# Reviewing a nanobody against a Marinilactibacillus cupin

The starting design is a 117-residue nanobody that meets its target, a cupin type-2 domain-containing protein from Marinilactibacillus, with all three CDR loops. All structures here are modelled, so read every effect on binding as a prediction, not a measurement.

Target sequence: MIEQILLKEDQPYPNSMLPVLFYPGAFREILETDEPAQNGIDLFEEHGYANAWVDGIFPYHHFHSNTHEVLACISGEASVQLGGSNGKIIKFTTGDVVLLPAGTAHKRVKASKDFKIIGAYPDGKNYNTYRSEDVTSDEQYQRLKQEIKNVPVPTLDPVQSKGGAVKKYWY

Starting nanobody: QVQLAESGGGLVQPGGSLRLSCSASGGYNHFNSMGWYRQAPGKQRELVASISMNPSGITNYADSVKGRFTISRDNVEKRVYLEMNNLKPEDTAVYYCNAKSVNDNYWGQGTQVTVSS

Numbering is sequential along each chain, not an antibody scheme. CDR1 lies against target W53, D55, F58, N126 and Y127. CDR2 reaches target Y130, R131 and the helical D134. CDR3 hydrogen-bonds to target D55, on a strand, and covers the loop from G56 to F58. Each mutant is compared with the parent sequence, the best design up to that point.

## N29V+N54K

In CDR1, N29 hydrogen-bonds to target N126 and the backbone of Y127, and rests against Y127. In CDR2, N54 lies against target R131 and D134, hydrogen-bonding to the latter. Predicted binding is much weaker, and the mutant cannot be placed reliably. Valine has no polar side chain, and lysine may be repelled by target R131, but the effects are not separated here.

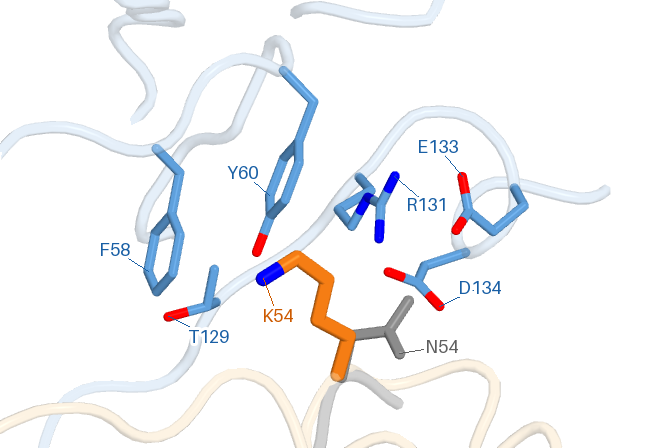
N54K laid onto the parent's pose near target R131, E133 and D134, with the old side chain gray, the new one orange and target residues blue. In every panel, a dashed line is a polar contact in that particular model; a bond that most other predictions lack is treated as absent in the text.

## N29Y+V102E

N29 again starts beside target N126 and Y127, while V102 in CDR3 covers target D55 through F58 and bonds to D55 through its backbone. The modelled interface deteriorates sharply, leaving no dependable pose. Glutamate near an aspartate and a hydrophobic patch is a plausible cause, though the bulky tyrosine could also contribute.

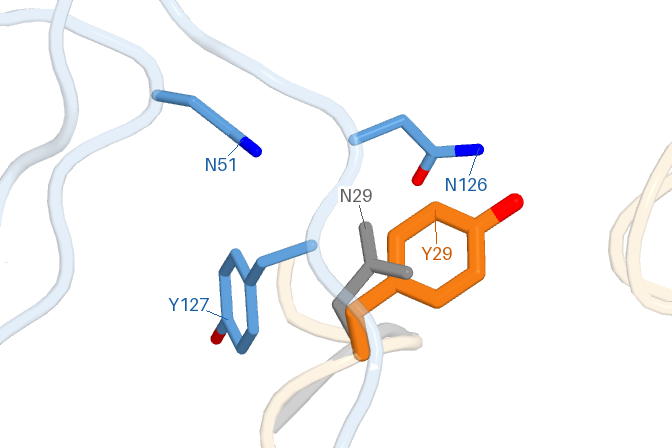
N29Y laid onto the parent's pose beside target N51, N126 and Y127.

## H30Y+S56P

H30 in CDR1 sits against target W53 and D55, hydrogen-bonding to D55 and, through its backbone, to Y127. S56 in CDR2 bonds to target D134 through both backbone and side chain. Predicted affinity decreases greatly, and no convincing pose emerges. Proline lacks serine's hydroxyl and backbone NH, and tyrosine outgrows histidine, so either could be responsible.

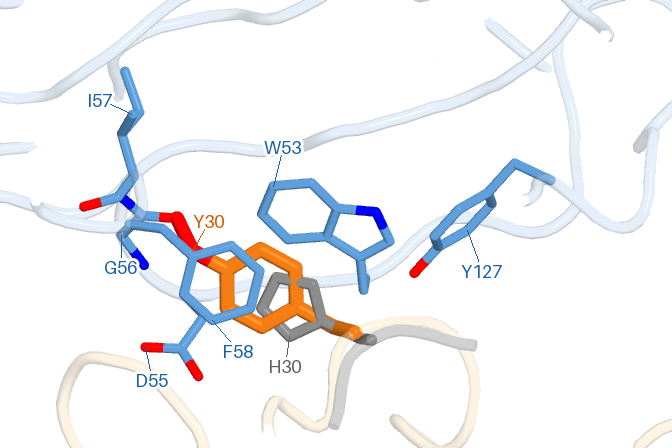
H30Y with target W53, D55, F58 and Y127.

## N29V

This mutation alone replaces the amide that bonds to target N126 and Y127. The modelled interaction gets much weaker, with the binder's position uncertain. Valine is therefore damaging even without N54K, perhaps through lost hydrogen bonds or because its branched side chain alters CDR1's shape.

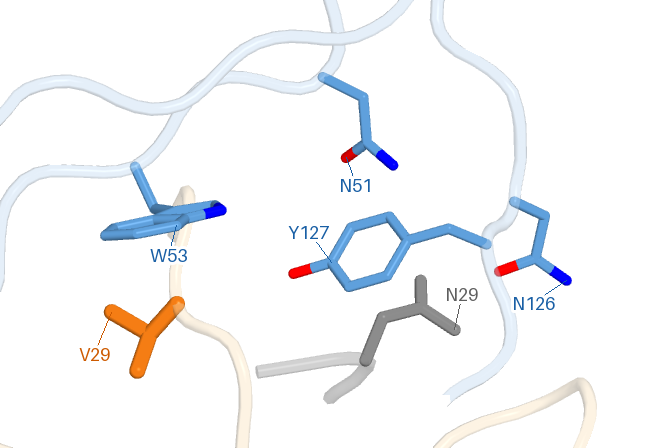
N29V laid onto the parent's pose near target W53, N126 and Y127.

## S56Y

The small S56 hydrogen-bonds to target D134. With tyrosine there, predicted binding is far weaker and the model settles on no reliable arrangement. The ring probably cannot bring its hydroxyl to the spot that serine's occupies.

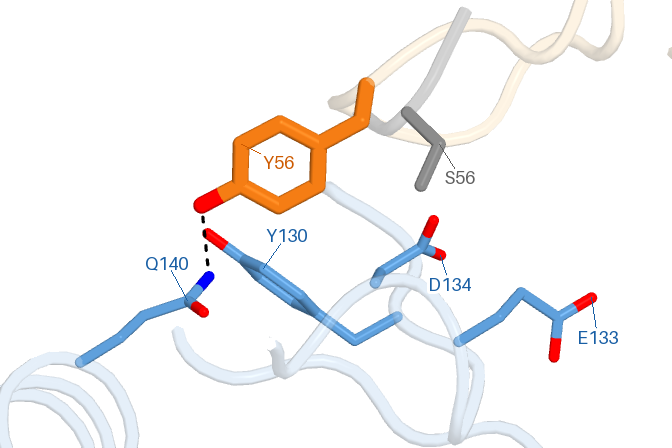
S56Y with target Y130, E133, D134 and Q140.

## H30F

H30 combines ring packing on target W53 with hydrogen bonds to D55 and Y127. The modelled interface deteriorates badly. F30 keeps only the W53 contact. Binder N29 also loses its bond to the target Y127 backbone, and N54 lets go of target D134. A ring alone seems insufficient, since phenylalanine has no nitrogen to engage the aspartate.

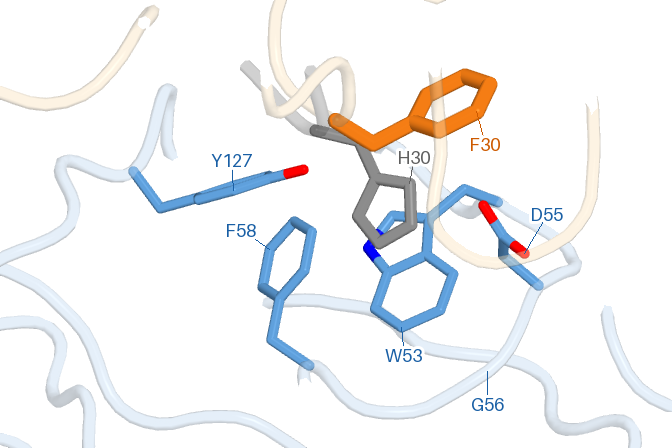
H30F with target W53, D55, F58 and Y127.

## F31P+S56Y

F31 in CDR1 only grazes target F58, whereas S56 bonds to target D134. Predicted affinity decreases steeply, without a trustworthy pose. S56Y does this by itself, so the proline's effect remains unknown.

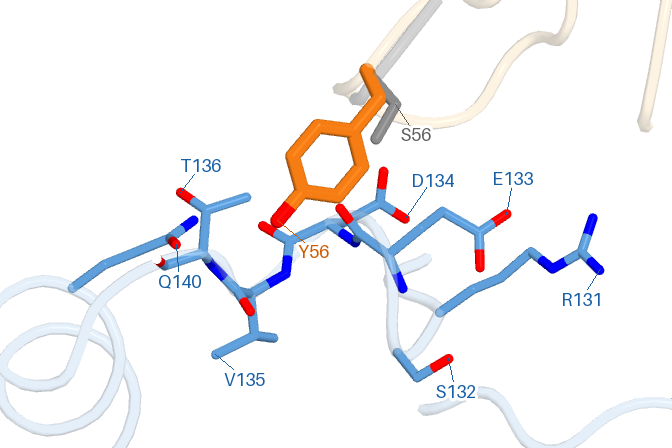
S56Y laid onto the parent's pose near target R131, E133 and D134.

## H30V

Valine replaces the histidine that touches target W53, D55 and Y127. The modelled interaction gets far weaker, and the complex is poorly defined. Taken with H30F, this suggests that hydrophobic bulk cannot replace the polar imidazole.

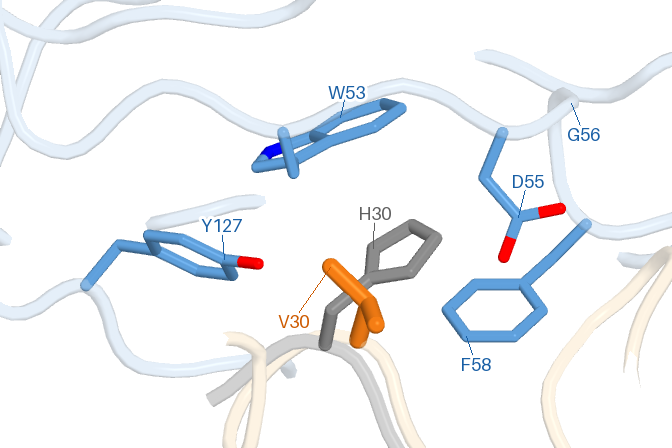
H30V with target W53, D55, F58 and Y127.

## N32D

N32 in CDR1 rests against target F58. Predicted binding is stronger, and this mutant becomes the parent sequence. D32 keeps that contact, hydrogen-bonds to target Y60, and engages target R131 through a salt bridge and a backbone hydrogen bond. The likely benefit is a charge that complements the arginine with almost no change in size.

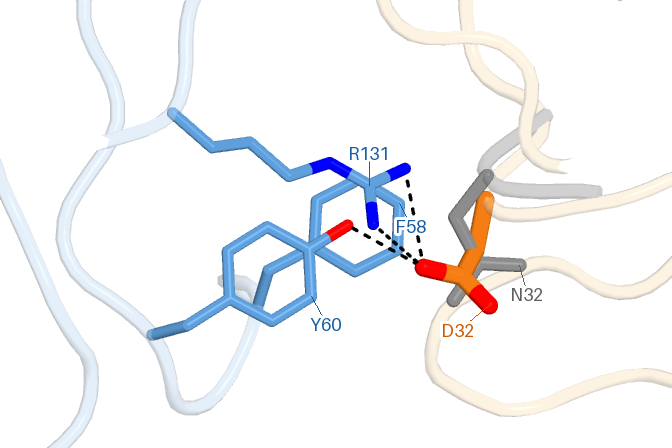
N32D with target F58, Y60 and R131.

## D32L

D32 now touches target F58, Y60 and R131. Leucine makes the modelled interaction much weaker. L32 lies against both aromatic rings but makes no polar bonds, and binder N54 loses its hold on target E133 and D134. Binder N103 gains packing on target D55, yet nonpolar contact appears a poor exchange for the salt bridge and hydrogen bonds.

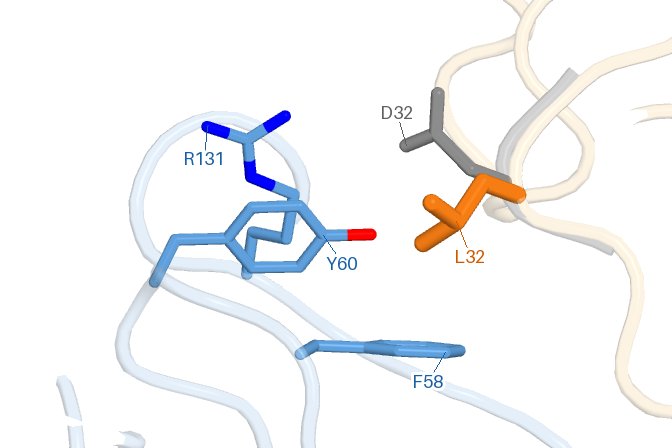
D32L with target F58, Y60 and R131.

## V102I

V102 covers target D55, G56, I57 and F58, with a backbone bond to D55. Predicted affinity decreases markedly. I102 makes the same contacts, so they do not explain the result. Elsewhere, binder N103 gains packing on target D55, but the backbone bond from D32 to target R131 and the bond from N54 to target E133 disappear. The extra carbon may nudge the binder out of register.

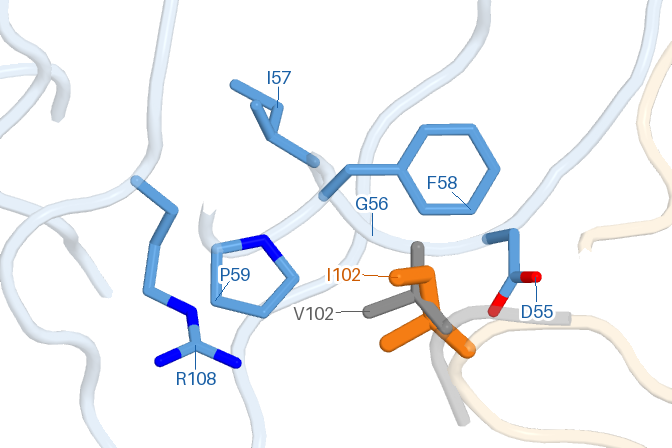
V102I with target D55, G56, I57 and F58.

## N54R

In this parent sequence, N54 lies against target R131 and D134 and hydrogen-bonds to E133 and D134. Predicted binding is weaker. R54 leaves both acids, bonding to target Y60 and lying against T129 and R131. Binder D32 gains packing on target Y60 but loses its salt bridge and backbone bond to R131. The long, positive side chain probably disrupts that neighbouring pair.

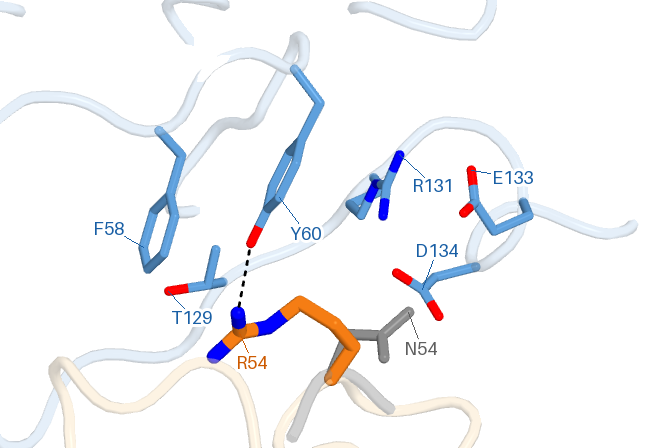
N54R with target Y60, T129, R131, E133 and D134.

## F31I

F31 makes only glancing contact with target F58. The modelled interface deteriorates severely. I31 has no persistent target contact, D32 loses its bonds to target R131, and N54 loses target E133, although N29 gains a backbone bond to target Y127. Phenylalanine may act indirectly, supporting the CDR1 shape that positions D32.

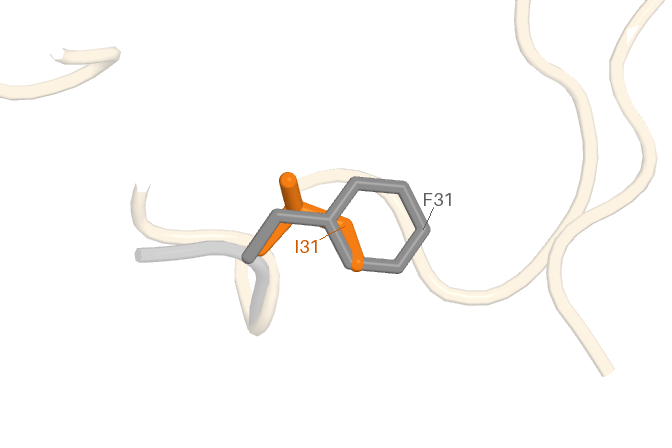
F31I, with no target residue close enough to draw.

## P55V+N103F

P55 in CDR2 rests on target Y130 and D134, and N103 in CDR3 bonds to target D55 through backbone and side chain. Predicted affinity increases, and both mutations join N32D in the parent sequence.

Binder V55 keeps proline's packing and adds a backbone-to-backbone hydrogen bond with target T129, plausibly through the NH that proline lacks. F103 retains the backbone bond to target D55 and trades the side-chain bond for packing on D55, G56 and F115. Neither mutation is tested alone, so the credit cannot be divided. N29 loses its bonds to target N126 and Y127, which evidently are dispensable in this mutant.

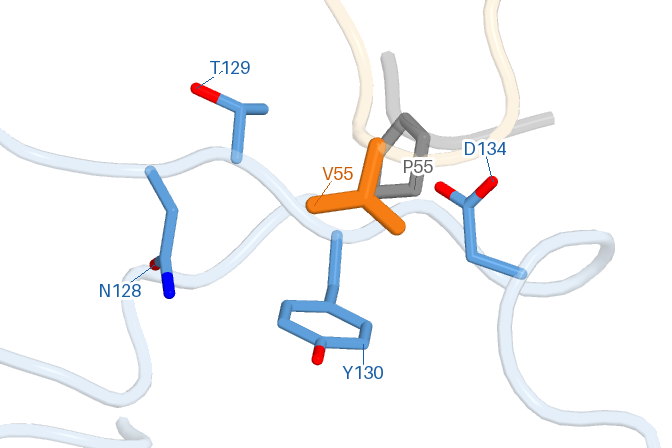
P55V with target N128, T129, Y130 and D134.

## N29D+F31W

N29 now only brushes target Y127, as F31 does target F58. The modelled interaction gets much weaker. The binder shifts, D29 rests against target N126, W31 finds no lasting contact, and D32 loses its salt bridge to target R131. That loss echoes F31I, though either mutation could cause it here.

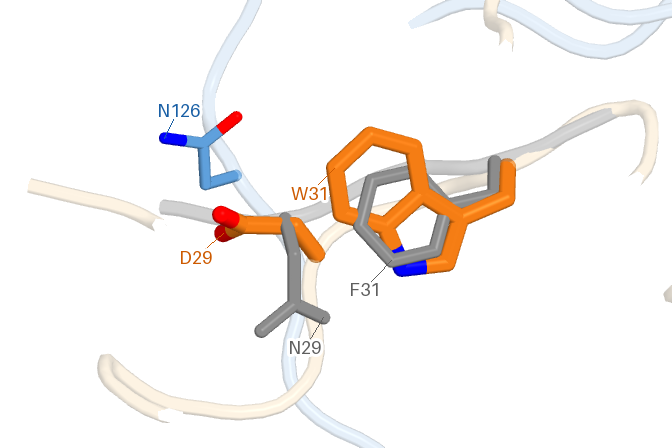
N29D+F31W near target N126, with the old binder laid onto the new pose.

## What the target favors

The best design is N32D+P55V+N103F, with a confidently modelled interface and much stronger predicted binding than the start.

Final nanobody: QVQLAESGGGLVQPGGSLRLSCSASGGYNHFDSMGWYRQAPGKQRELVASISMNVSGITNYADSVKGRFTISRDNVEKRVYLEMNNLKPEDTAVYYCNAKSVFDNYWGQGTQVTVSS

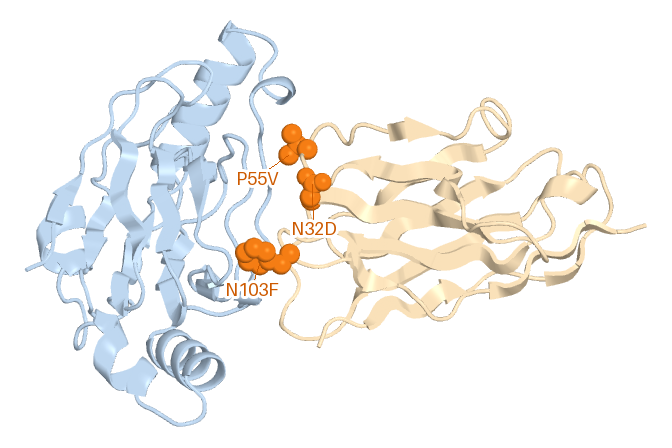
The final complex, with the target pale blue, the binder pale orange and side chains that differ from the start as orange spheres.

The predictions favor polar partners for three charged target residues. Target D55 takes hydrogen bonds from binder H30, S101 and the CDR3 backbone. Target R131 pairs with an aspartate at binder position 32, which also bonds to target Y60. Target D134 suits the short N54 and S56 of CDR2.

Around these anchors, the models favor closely fitted packing: valine at binder position 102 over target G56 to F58, and the combination of binder V55 on target Y130 with F103 against target F115. Binder Y28 on target W53, I58 on target E133, and framework N75 and V76 bonding to target N126 round out the interface, but are untested. So is binder D104, whose charge sits close to the like charge of target D55.

The predictions argue against nonpolar replacements at binder positions 30 and 32, arginine at 54, tyrosine at 56 and even slight enlargement at 102. They also favor keeping F31 and N29, since no mutant that changes either improves, however little these residues touch the target in the final model.